Student: The target is a GPP34 family phosphoprotein from Streptomycetaceae. Its largely helical site mixes leucines with small polar side chains and charges of both signs. How does a nanobody cover the greasy part while accommodating the polar groups?

The target sequence is: MTLVIELRRGASTARTGRKSGPRPAAGVLERIVVDGELWAALETLGRHRLPTLADVDPYGETLLRGEAVDRMVRELEGSDLARLRGAESQAVSTLLAWGLRCRADRDLRIAFSGD

The starting nanobody is: EVQLVESGGGLVQPGGSLRLSCAASGFSFNPFTNIGWVRRAPGKGEELVARLIRVIDTTYYADSVKGRFTISADISKNTAYLQMNSLRVEDTAVYYCARFFRFRPTSIDDAIWGQGTLVTVSS

Predicted complex (target, then binder):
């Protein structure tokens, strides 16, 4: 299950409409693609402990900004992250780093695009 | 069992140097490593001296030690260090290594603490 995750600056003001499907937004700073690593990490840590990430739509678009990102960070802080290994650890460490950047710079947001 | 064991404290003259070590066991340093040094001087509360937050490659230093102290880690030895240069009498304190679970640079909440090591700066 492929999920594209992007760190973006601003509201993605370039063509955010749905006229021909999703377009890469102006202001994309970084991008990763995961193939189930995030979902495996949620299972390892406990989905009930990570409701913000658990609510990400695996088949659609989800945008985290502001308080939603702050919740994601707090939930990760309360999780036993040492249980993660390999690609799970890499995916979660990237999301945590981006979440901390968003906390420091409120113009940043995290976008998830499922298939 | 998670443990942090400090070493390297002792008596040193003003202007001298010491290197504190913090050996970790029961967990390995990883991308989420969030570790630092807190000191307690006689009759005073806790002061966060230095901190390393690996996931964002960030170090924090208290204004009182900036430019004189350096935090580092050796992942292969699972050990963090505090290099203390140009020591002053006011640096006299028990120094604790701490592993933090919150990623707020100045907060010392939610931590696992070592036993502490005494640093005495006196002529």
């Amino acid at each position: 299950m492929t999920l594209v995750i992007e760190l973006r600056r601003g509201a993605s003001t370039a063509r955010t409409g749905r006229k021909s499907g999703p377009r890469p937004a102006a202001g994309v700073l970084e991008r990763i693609v995961v193939d189930g690593e995030l979902w495996a990490a949620l299972e390892t840590l406990g989905r009930h402990r990570l409701p913000t990430l658990a609510d990400v739509d695996p088949y659609g678009e989800t945008l985290l900004r502001g308080e939603a990102v702050d919740r994601m960070v707090r939930e990760l802080e309360g999780s036993d992250l040492a249980r993660l290994r390999g690609a799970e650890s890499q995916a979660v460490s990237t999301l945590l780093a981006w979440g901390l950047r968003c906390r420091a710079d409120r113009d940043l947001r995290i976008a998830f695009s499922g298939d | 069992e998670v443990q942090l064991v400090e070493s390297g404290g002792g008596l040193v003259q003003p202007g001298g140097s010491l290197r504190l070590s913090c050996a970790a066991s029961g967990f390995s340093f990883n991308p989420f490593t969030n570790i630092g040094w807190v000191r307690r001087a006689p009759g005073k509360g806790e002061e966060l001296v230095a901190r390393l937050i690996r996931v964002i490659d960030t170090t924090y230093y208290a204004d009182s030690v900036k430019g004189r102290f350096t935090i580092s880690a050796d992942i292969s030895k699972n050990t963090a260090y505090l290099q203390m240069n140009s020591l002053r009498v006011e640096d006299t304190a028990v120094y604790y290594c701490a592993r933090f679970f919150r990623f707020r640079p100045t907060s010392i909440d939610d931590a696992i603490w070592g036993q502490g090591t005494l640093v005495t700066v006196s002529s």

Tutor: We can compare each design with the best so far, called the reference. Every structure and binding outcome here is computed rather than measured. Numbering runs sequentially along each chain, not by an antibody scheme.

Student: In the binder's CDR3, Arg102 forms a salt bridge with target Glu77. What does Arg102→Gly do?

Tutor: It is expected to hurt, and no reliable pose emerges. Glycine removes the charge and may also loosen the loop.

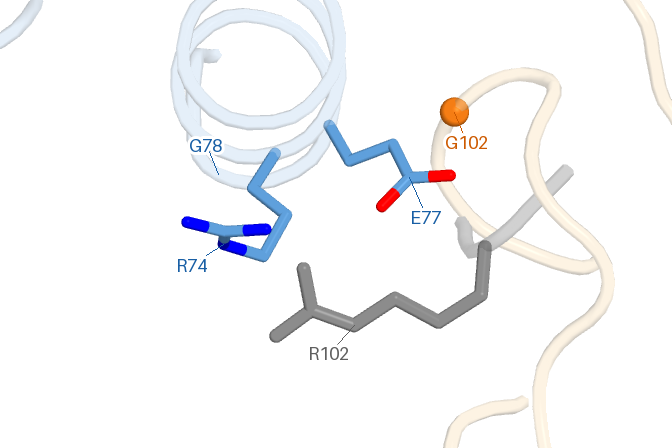
Arg102→Gly is overlaid on the reference pose near target Arg74, Glu77 and Gly78, with the old side chain gray, the new one orange and target residues blue. Throughout, dashed lines are the polar contacts of just the one model drawn; the description keeps to bonds found in a majority of the models.

Student: Binder Phe32, in CDR1, lies against target Leu81, Leu84, Ser89, Val92, Ser93 and Leu96. Binder Phe103, in CDR3, touches target Glu77, Leu96 and Leu100, with backbone hydrogen bonds to target Glu77 and Arg103. What about Phe32→Ile with Phe103→Asp?

Tutor: That design comes out behind in the prediction, with its placement uncertain. Losing both rings probably uncovers the target's leucines, though the mutations' effects cannot be separated.

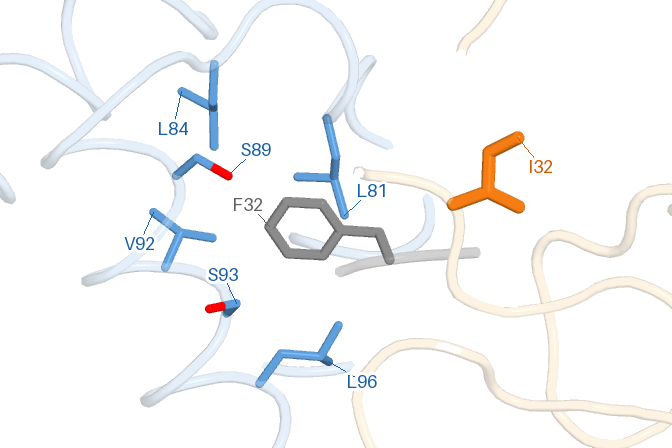
Phe32→Ile is overlaid on the reference pose near target Leu81, Leu84, Val92 and Leu96.

Student: Binder Arg104 rests against target Arg103, a like charge. Suppose Arg104→Asp accompanies Arg102→Gly?

Tutor: The pair is inferior by the score and has no dependable pose. Any relief of repulsion apparently fails to offset the glycine, which is unfavorable alone.

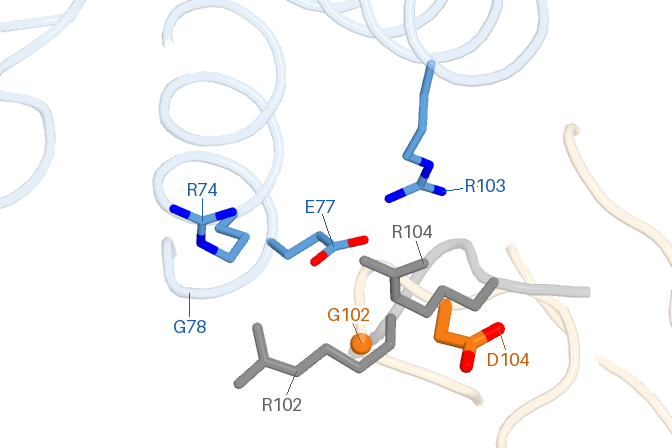
Arg104→Asp and Arg102→Gly are overlaid on the reference pose near target Glu77 and Arg103.

Student: And Phe32→Leu alone, where the ring meets the target's leucines and Val92?

Tutor: It is expected to reduce affinity. The binding mode is unresolved, but leucine is also hydrophobic, so the ring's size or shape probably matters.

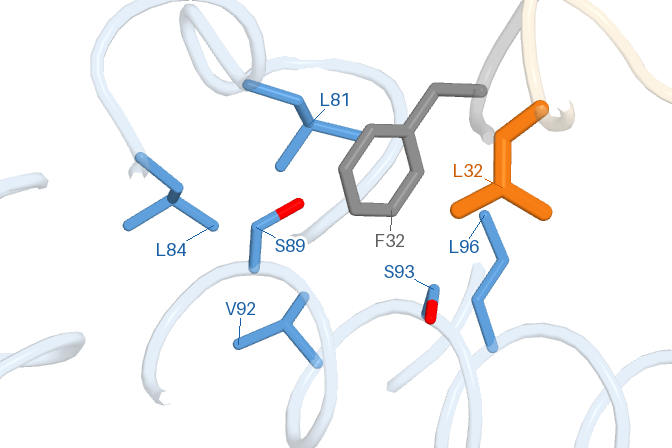
Phe32→Leu is overlaid on the reference pose near target Leu81, Leu84, Val92 and Leu96.

Student: What of Phe103→Lys, beside target Leu96 and Leu100, with Arg104→Trp, beside target Arg103?

Tutor: Together they are expected to hurt, and the binder cannot be placed with confidence. A charge among leucines could be costly, as could tryptophan's bulk.

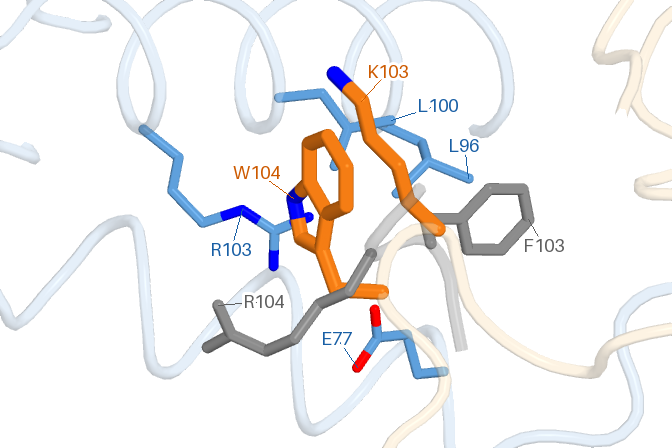
Phe103→Lys and Arg104→Trp are overlaid on the reference pose near target Glu77, Leu96, Leu100 and Arg103.

Student: How does Arg102→Tyr fare, replacing the partner of target Glu77?

Tutor: It comes out behind, without a trustworthy predicted pose. Tyrosine and glycine both lack the positive charge, which may be what matters in this reference.

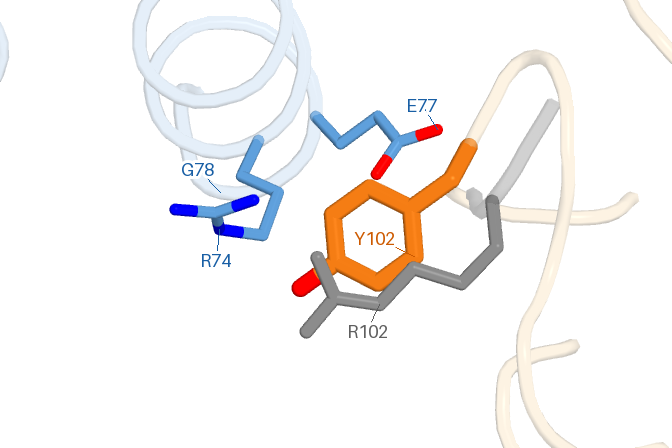
Arg102→Tyr is overlaid on the reference pose near target Arg74, Glu77 and Gly78.

Student: And Phe103→Met, at the contact with target Glu77, Leu96 and Leu100?

Tutor: By the score it is inferior. Its contacts are uncertain, but a flexible chain may cover those leucines less well than a flat ring.

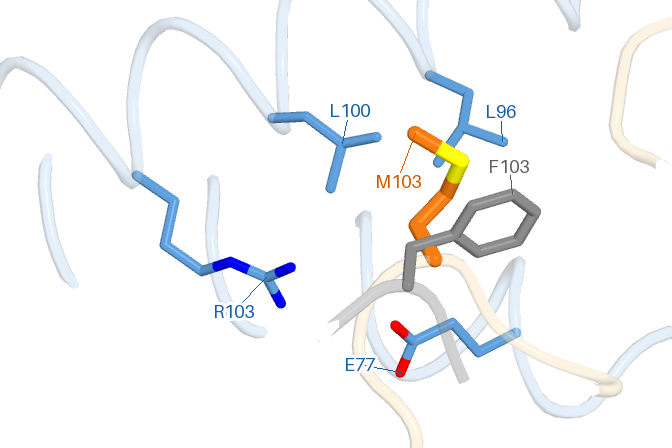
Phe103→Met is overlaid on the reference pose near target Glu77, Leu96 and Leu100.

Student: Binder Val55, in CDR2, touches target Ser93, Leu96 and Ala97, while binder Arg99, in CDR3, grazes target Ala82. What about Val55→Asn with Arg99→Ile?

Tutor: These mutations are expected to reduce affinity, so the start remains the reference. No clear pose results. Asparagine may be too polar beside target Leu96, or the isoleucine may disturb CDR3.

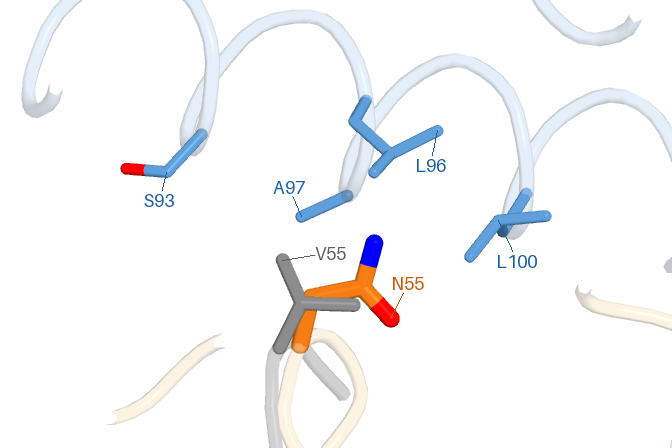
Val55→Asn is overlaid on the reference pose near target Ser93, Leu96 and Ala97.

Student: Binder Pro31, in CDR1, only brushes target Ser89 and Ser93. What if Pro31→Val joins Arg104→Asp, next to target Arg103?

Tutor: This design comes out far ahead in the prediction and becomes the reference, carrying both mutations forward. Val31 settles against target Ser93, while Asp104 hardly reaches target Arg103. Better packing and less repulsion are plausible reasons, but neither is isolated. Binder Val55 loses contact with target Ala97, and binder Arg102 loses its salt bridge, so that bridge seems dispensable here.

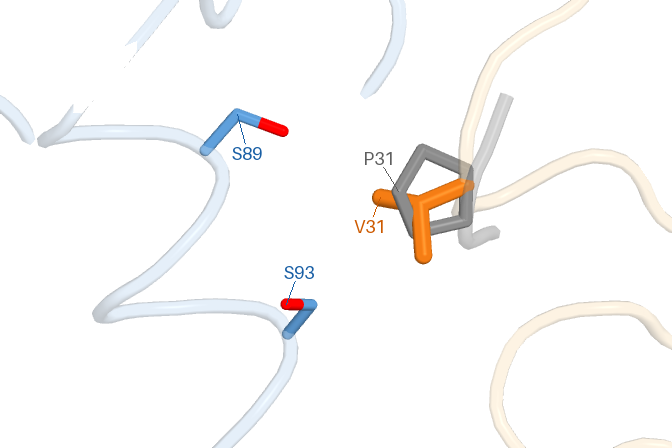
Pro31→Val is shown with target Ser89 and Ser93.

Student: On this reference, what does Phe32→Leu do at the patch around target Leu81 and Leu96?

Tutor: It is expected to hurt greatly, and leaves no reliable pose. The improved design apparently still depends on the ring.

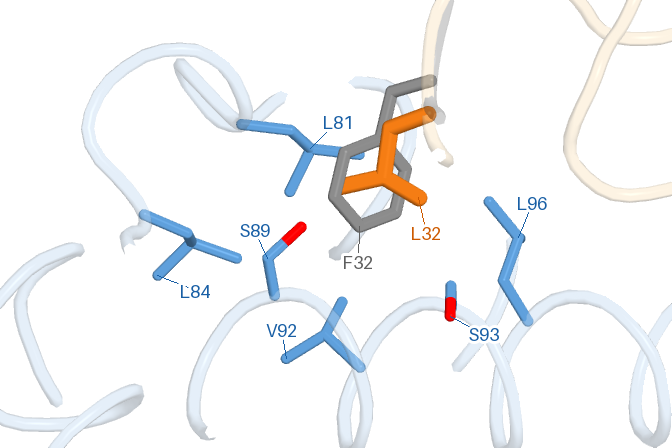
Phe32→Leu is shown with target Leu81, Leu84, Val92 and Leu96.

Student: Binder Val55 now touches target Ser93 and Leu96. What about Val55→Phe?

Tutor: That is far inferior by the score. The ring meets target Leu96, Ala97 and Leu100 but leaves Ser93, and binder Arg102 regains its salt bridge. These contacts do not explain the drop; perhaps the position has little room for bulk.

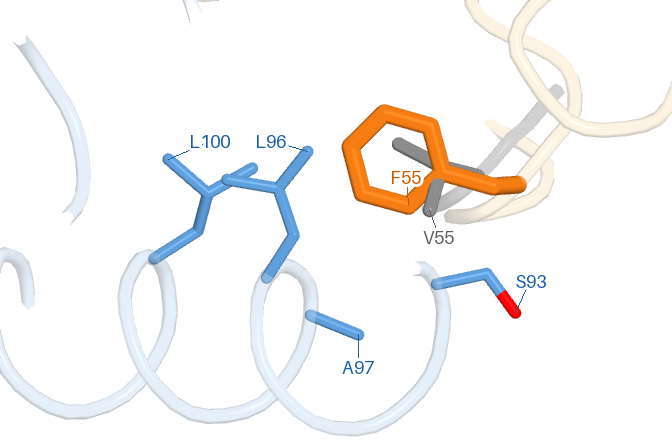
Val55→Phe is shown with target Ser93, Leu96, Ala97 and Leu100.

Student: Binder Phe101, in CDR3, makes only glancing contact with target Glu77. How does Phe101→Lys fare?

Tutor: It is expected to enhance affinity and joins the reference. Lysine also scarcely touches Glu77, so contacts alone give no explanation. A positive, water-compatible side chain may suit the surroundings of that acid better.

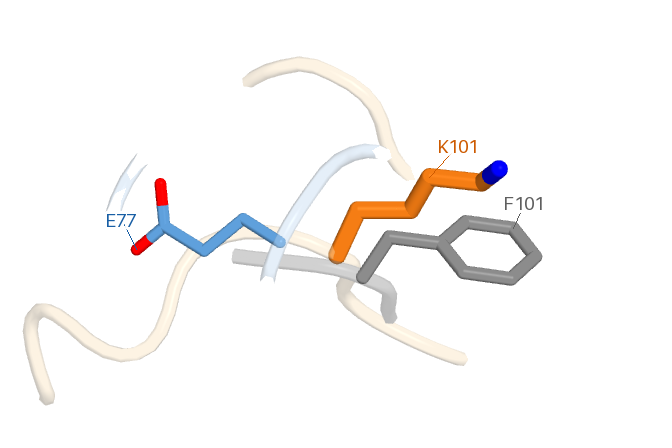
Phe101→Lys is shown with target Glu77.

Student: Binder Asn30, in CDR1, skims target Leu81 and Ala82, and binder Phe103 now lies against target Glu77, Leu81, Leu96 and Leu100. What about Asn30→Asp with Phe103→Tyr?

Tutor: The pair is expected to help, and both enter the reference. Asp30 just grazes target Ala82. Tyr103 gives up target Leu81 but keeps the other packing and the backbone hydrogen bonds. No new contact explains the gain; either mutation may place a polar group more comfortably near water.

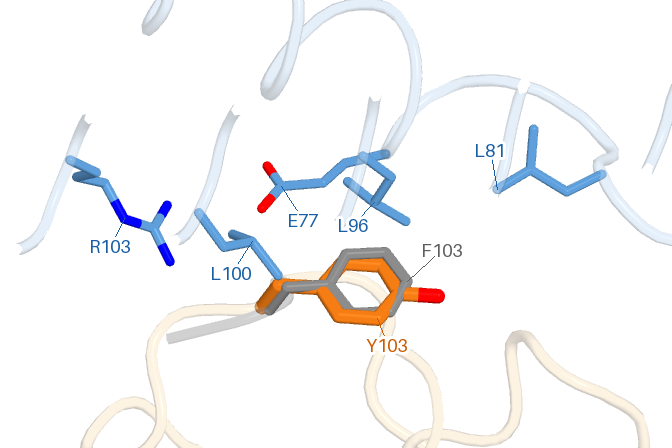
Phe103→Tyr is shown with target Glu77, Leu81, Leu96, Leu100 and Arg103.

Student: Take Asp30→Gly, near target Ala82, with Phe32→Ser, at the leucine patch. What happens?

Tutor: The prediction puts it far behind, with no settled pose. Serine is probably too small and polar for that patch, and glycine may add unwanted flexibility.

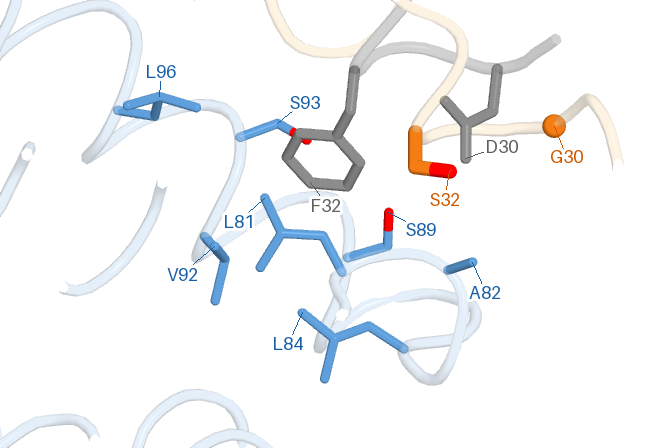
Phe32→Ser and Asp30→Gly are shown with target Leu81, Ala82, Leu84 and Leu96.

Student: Binder Phe32 currently touches target Leu81, Leu84, Val92, Ser93 and Leu96, while binder Tyr103 covers target Glu77, Leu96 and Leu100. What about Phe32→Leu with Tyr103→Phe?

Tutor: They are expected to reduce affinity sharply. Leu32 touches target Ser89, Val92 and Ser93, abandoning the leucines. Phe103 regains target Leu81 but loses the hydrogen bond to target Arg103, and binder Ile56 leaves target Ala97. New contacts from binder Asp30 to target Ser89, and binder Val31 to target Ser89 and Gln90, apparently cannot compensate. Given its effect alone, Leu32 probably contributes to the loss.

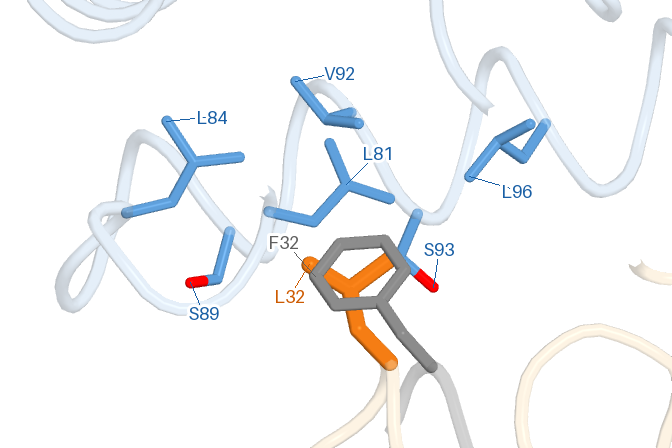
Phe32→Leu is shown with target Leu81, Leu84, Ser89, Val92, Ser93 and Leu96.

Student: In the reference, binder Lys101 rests against target Glu77. What if Lys101→Arg accompanies Phe32→Leu at the leucine patch?

Tutor: This design is far inferior by the score, and the pose shifts. Leu32 moves onto target Ser93, Leu96 and Ala97, while the new arginine hydrogen-bonds to the backbone of target Glu77 and Ser79. Binder Val55 trades target Ser93 and Leu96 for Leu100 and the target's own Arg101. The smaller side chain at position 32 may no longer hold the binder in register.

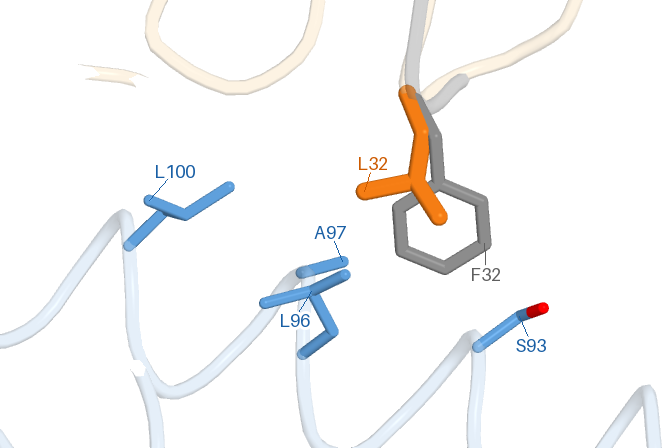
Phe32→Leu is shown near target Ser93, Leu96, Ala97 and Leu100, with the reference binder overlaid on the new pose.

Student: What about exchanging the rings that share target Leu96, with Phe32→Tyr and Tyr103→Phe?

Tutor: That comes out behind in the prediction, though less so than Phe32→Leu with the same partner mutation. Tyr32 keeps target Leu81, Ser93 and Leu96 and hydrogen-bonds to Ser89 and the backbone of Ser89 and Ser93, but loses Leu84 and Val92. Phe103 retains the contacts of Tyr103. The new hydrogen bonds may not repay the lost hydrophobic packing, although the change at 103 could also contribute.

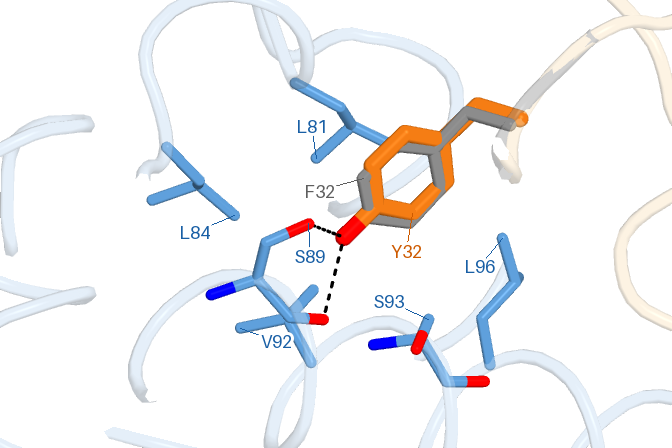
Phe32→Tyr is shown with target Leu81, Leu84, Ser89, Val92, Ser93 and Leu96.

Student: And Phe32→Arg with Tyr103→Gly, at those same leucine contacts?

Tutor: They are expected to hurt severely, and no credible pose remains. Putting a charge on one hydrophobic patch while uncovering the other probably dismantles the core of the interface.

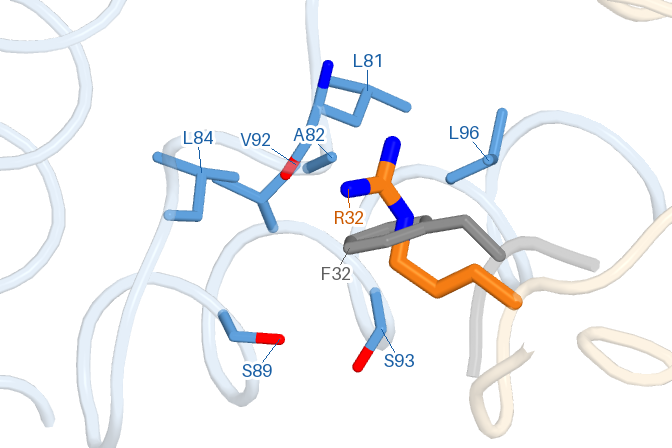
Phe32→Arg is overlaid on the reference pose near target Leu81, Leu84, Val92 and Leu96.

Student: How about Phe32→Ile, at the leucine patch, with Lys101→Arg, beside target Glu77?

Tutor: It falls far behind in the prediction. Ile32 touches only target Leu81, the arginine hydrogen-bonds to the backbone of target Ser79, and binder Val55 loses target Leu96. Isoleucine seems unable to span the patch, though the arginine's share of the loss is unknown.

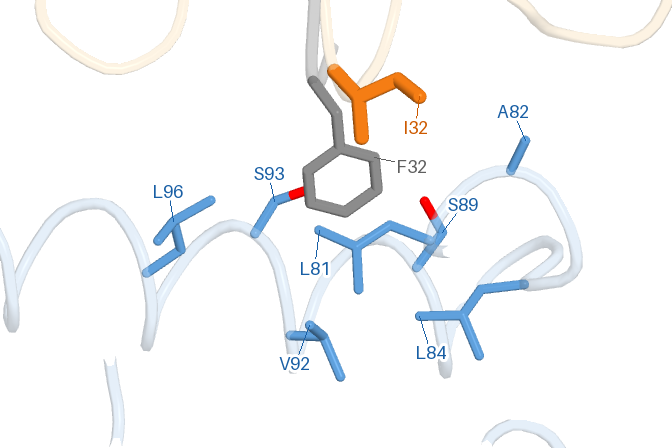
Phe32→Ile is shown with target Leu81, Leu84, Val92 and Leu96.

Student: Which design is best overall?

Tutor: The one carrying Asn30→Asp, Pro31→Val, Phe101→Lys, Phe103→Tyr and Arg104→Asp. It is far superior to the start by the score, and its interface is predicted with confidence.

Its sequence is: EVQLVESGGGLVQPGGSLRLSCAASGFSFDVFTNIGWVRRAPGKGEELVARLIRVIDTTYYADSVKGRFTISADISKNTAYLQMNSLRVEDTAVYYCARFKRYDPTSIDDAIWGQGTLVTVSS

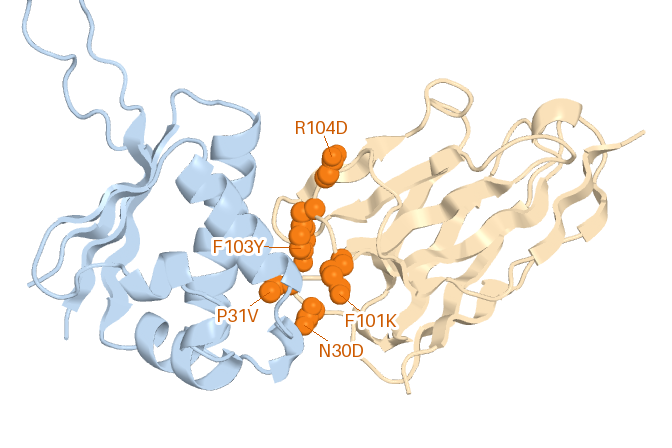
The whole final complex shows the target in pale blue and the binder in pale orange, with side chains that differ from the start as orange spheres.

Student: So what does this target want from a binder?

Tutor: The predictions favor two aromatic anchors. At binder position 32 they prefer phenylalanine, spanning target Leu81, Leu84, Val92, Ser93 and Leu96. At 103 they favor a ring over target Leu96 and Leu100, tyrosine in the best design, with backbone hydrogen bonds to target Glu77 and Arg103. Compact hydrophobic residues complete the cover: binder Val31 on target Ser93, Val55 on target Ser93 and Leu96, and Ile56 on target Ala97 and Leu100.

Around that core they favor complementary charge, with binder Lys101 against target Glu77 and binder Arg102 salt-bridged to it. The best design also has aspartate rather than arginine near target Arg103, although that gain appears only together with Val31. The predictions argue against aliphatic, small or charged replacements for either anchor, a bulky ring at binder position 55, and trading hydrophobic coverage for extra hydrogen bonds.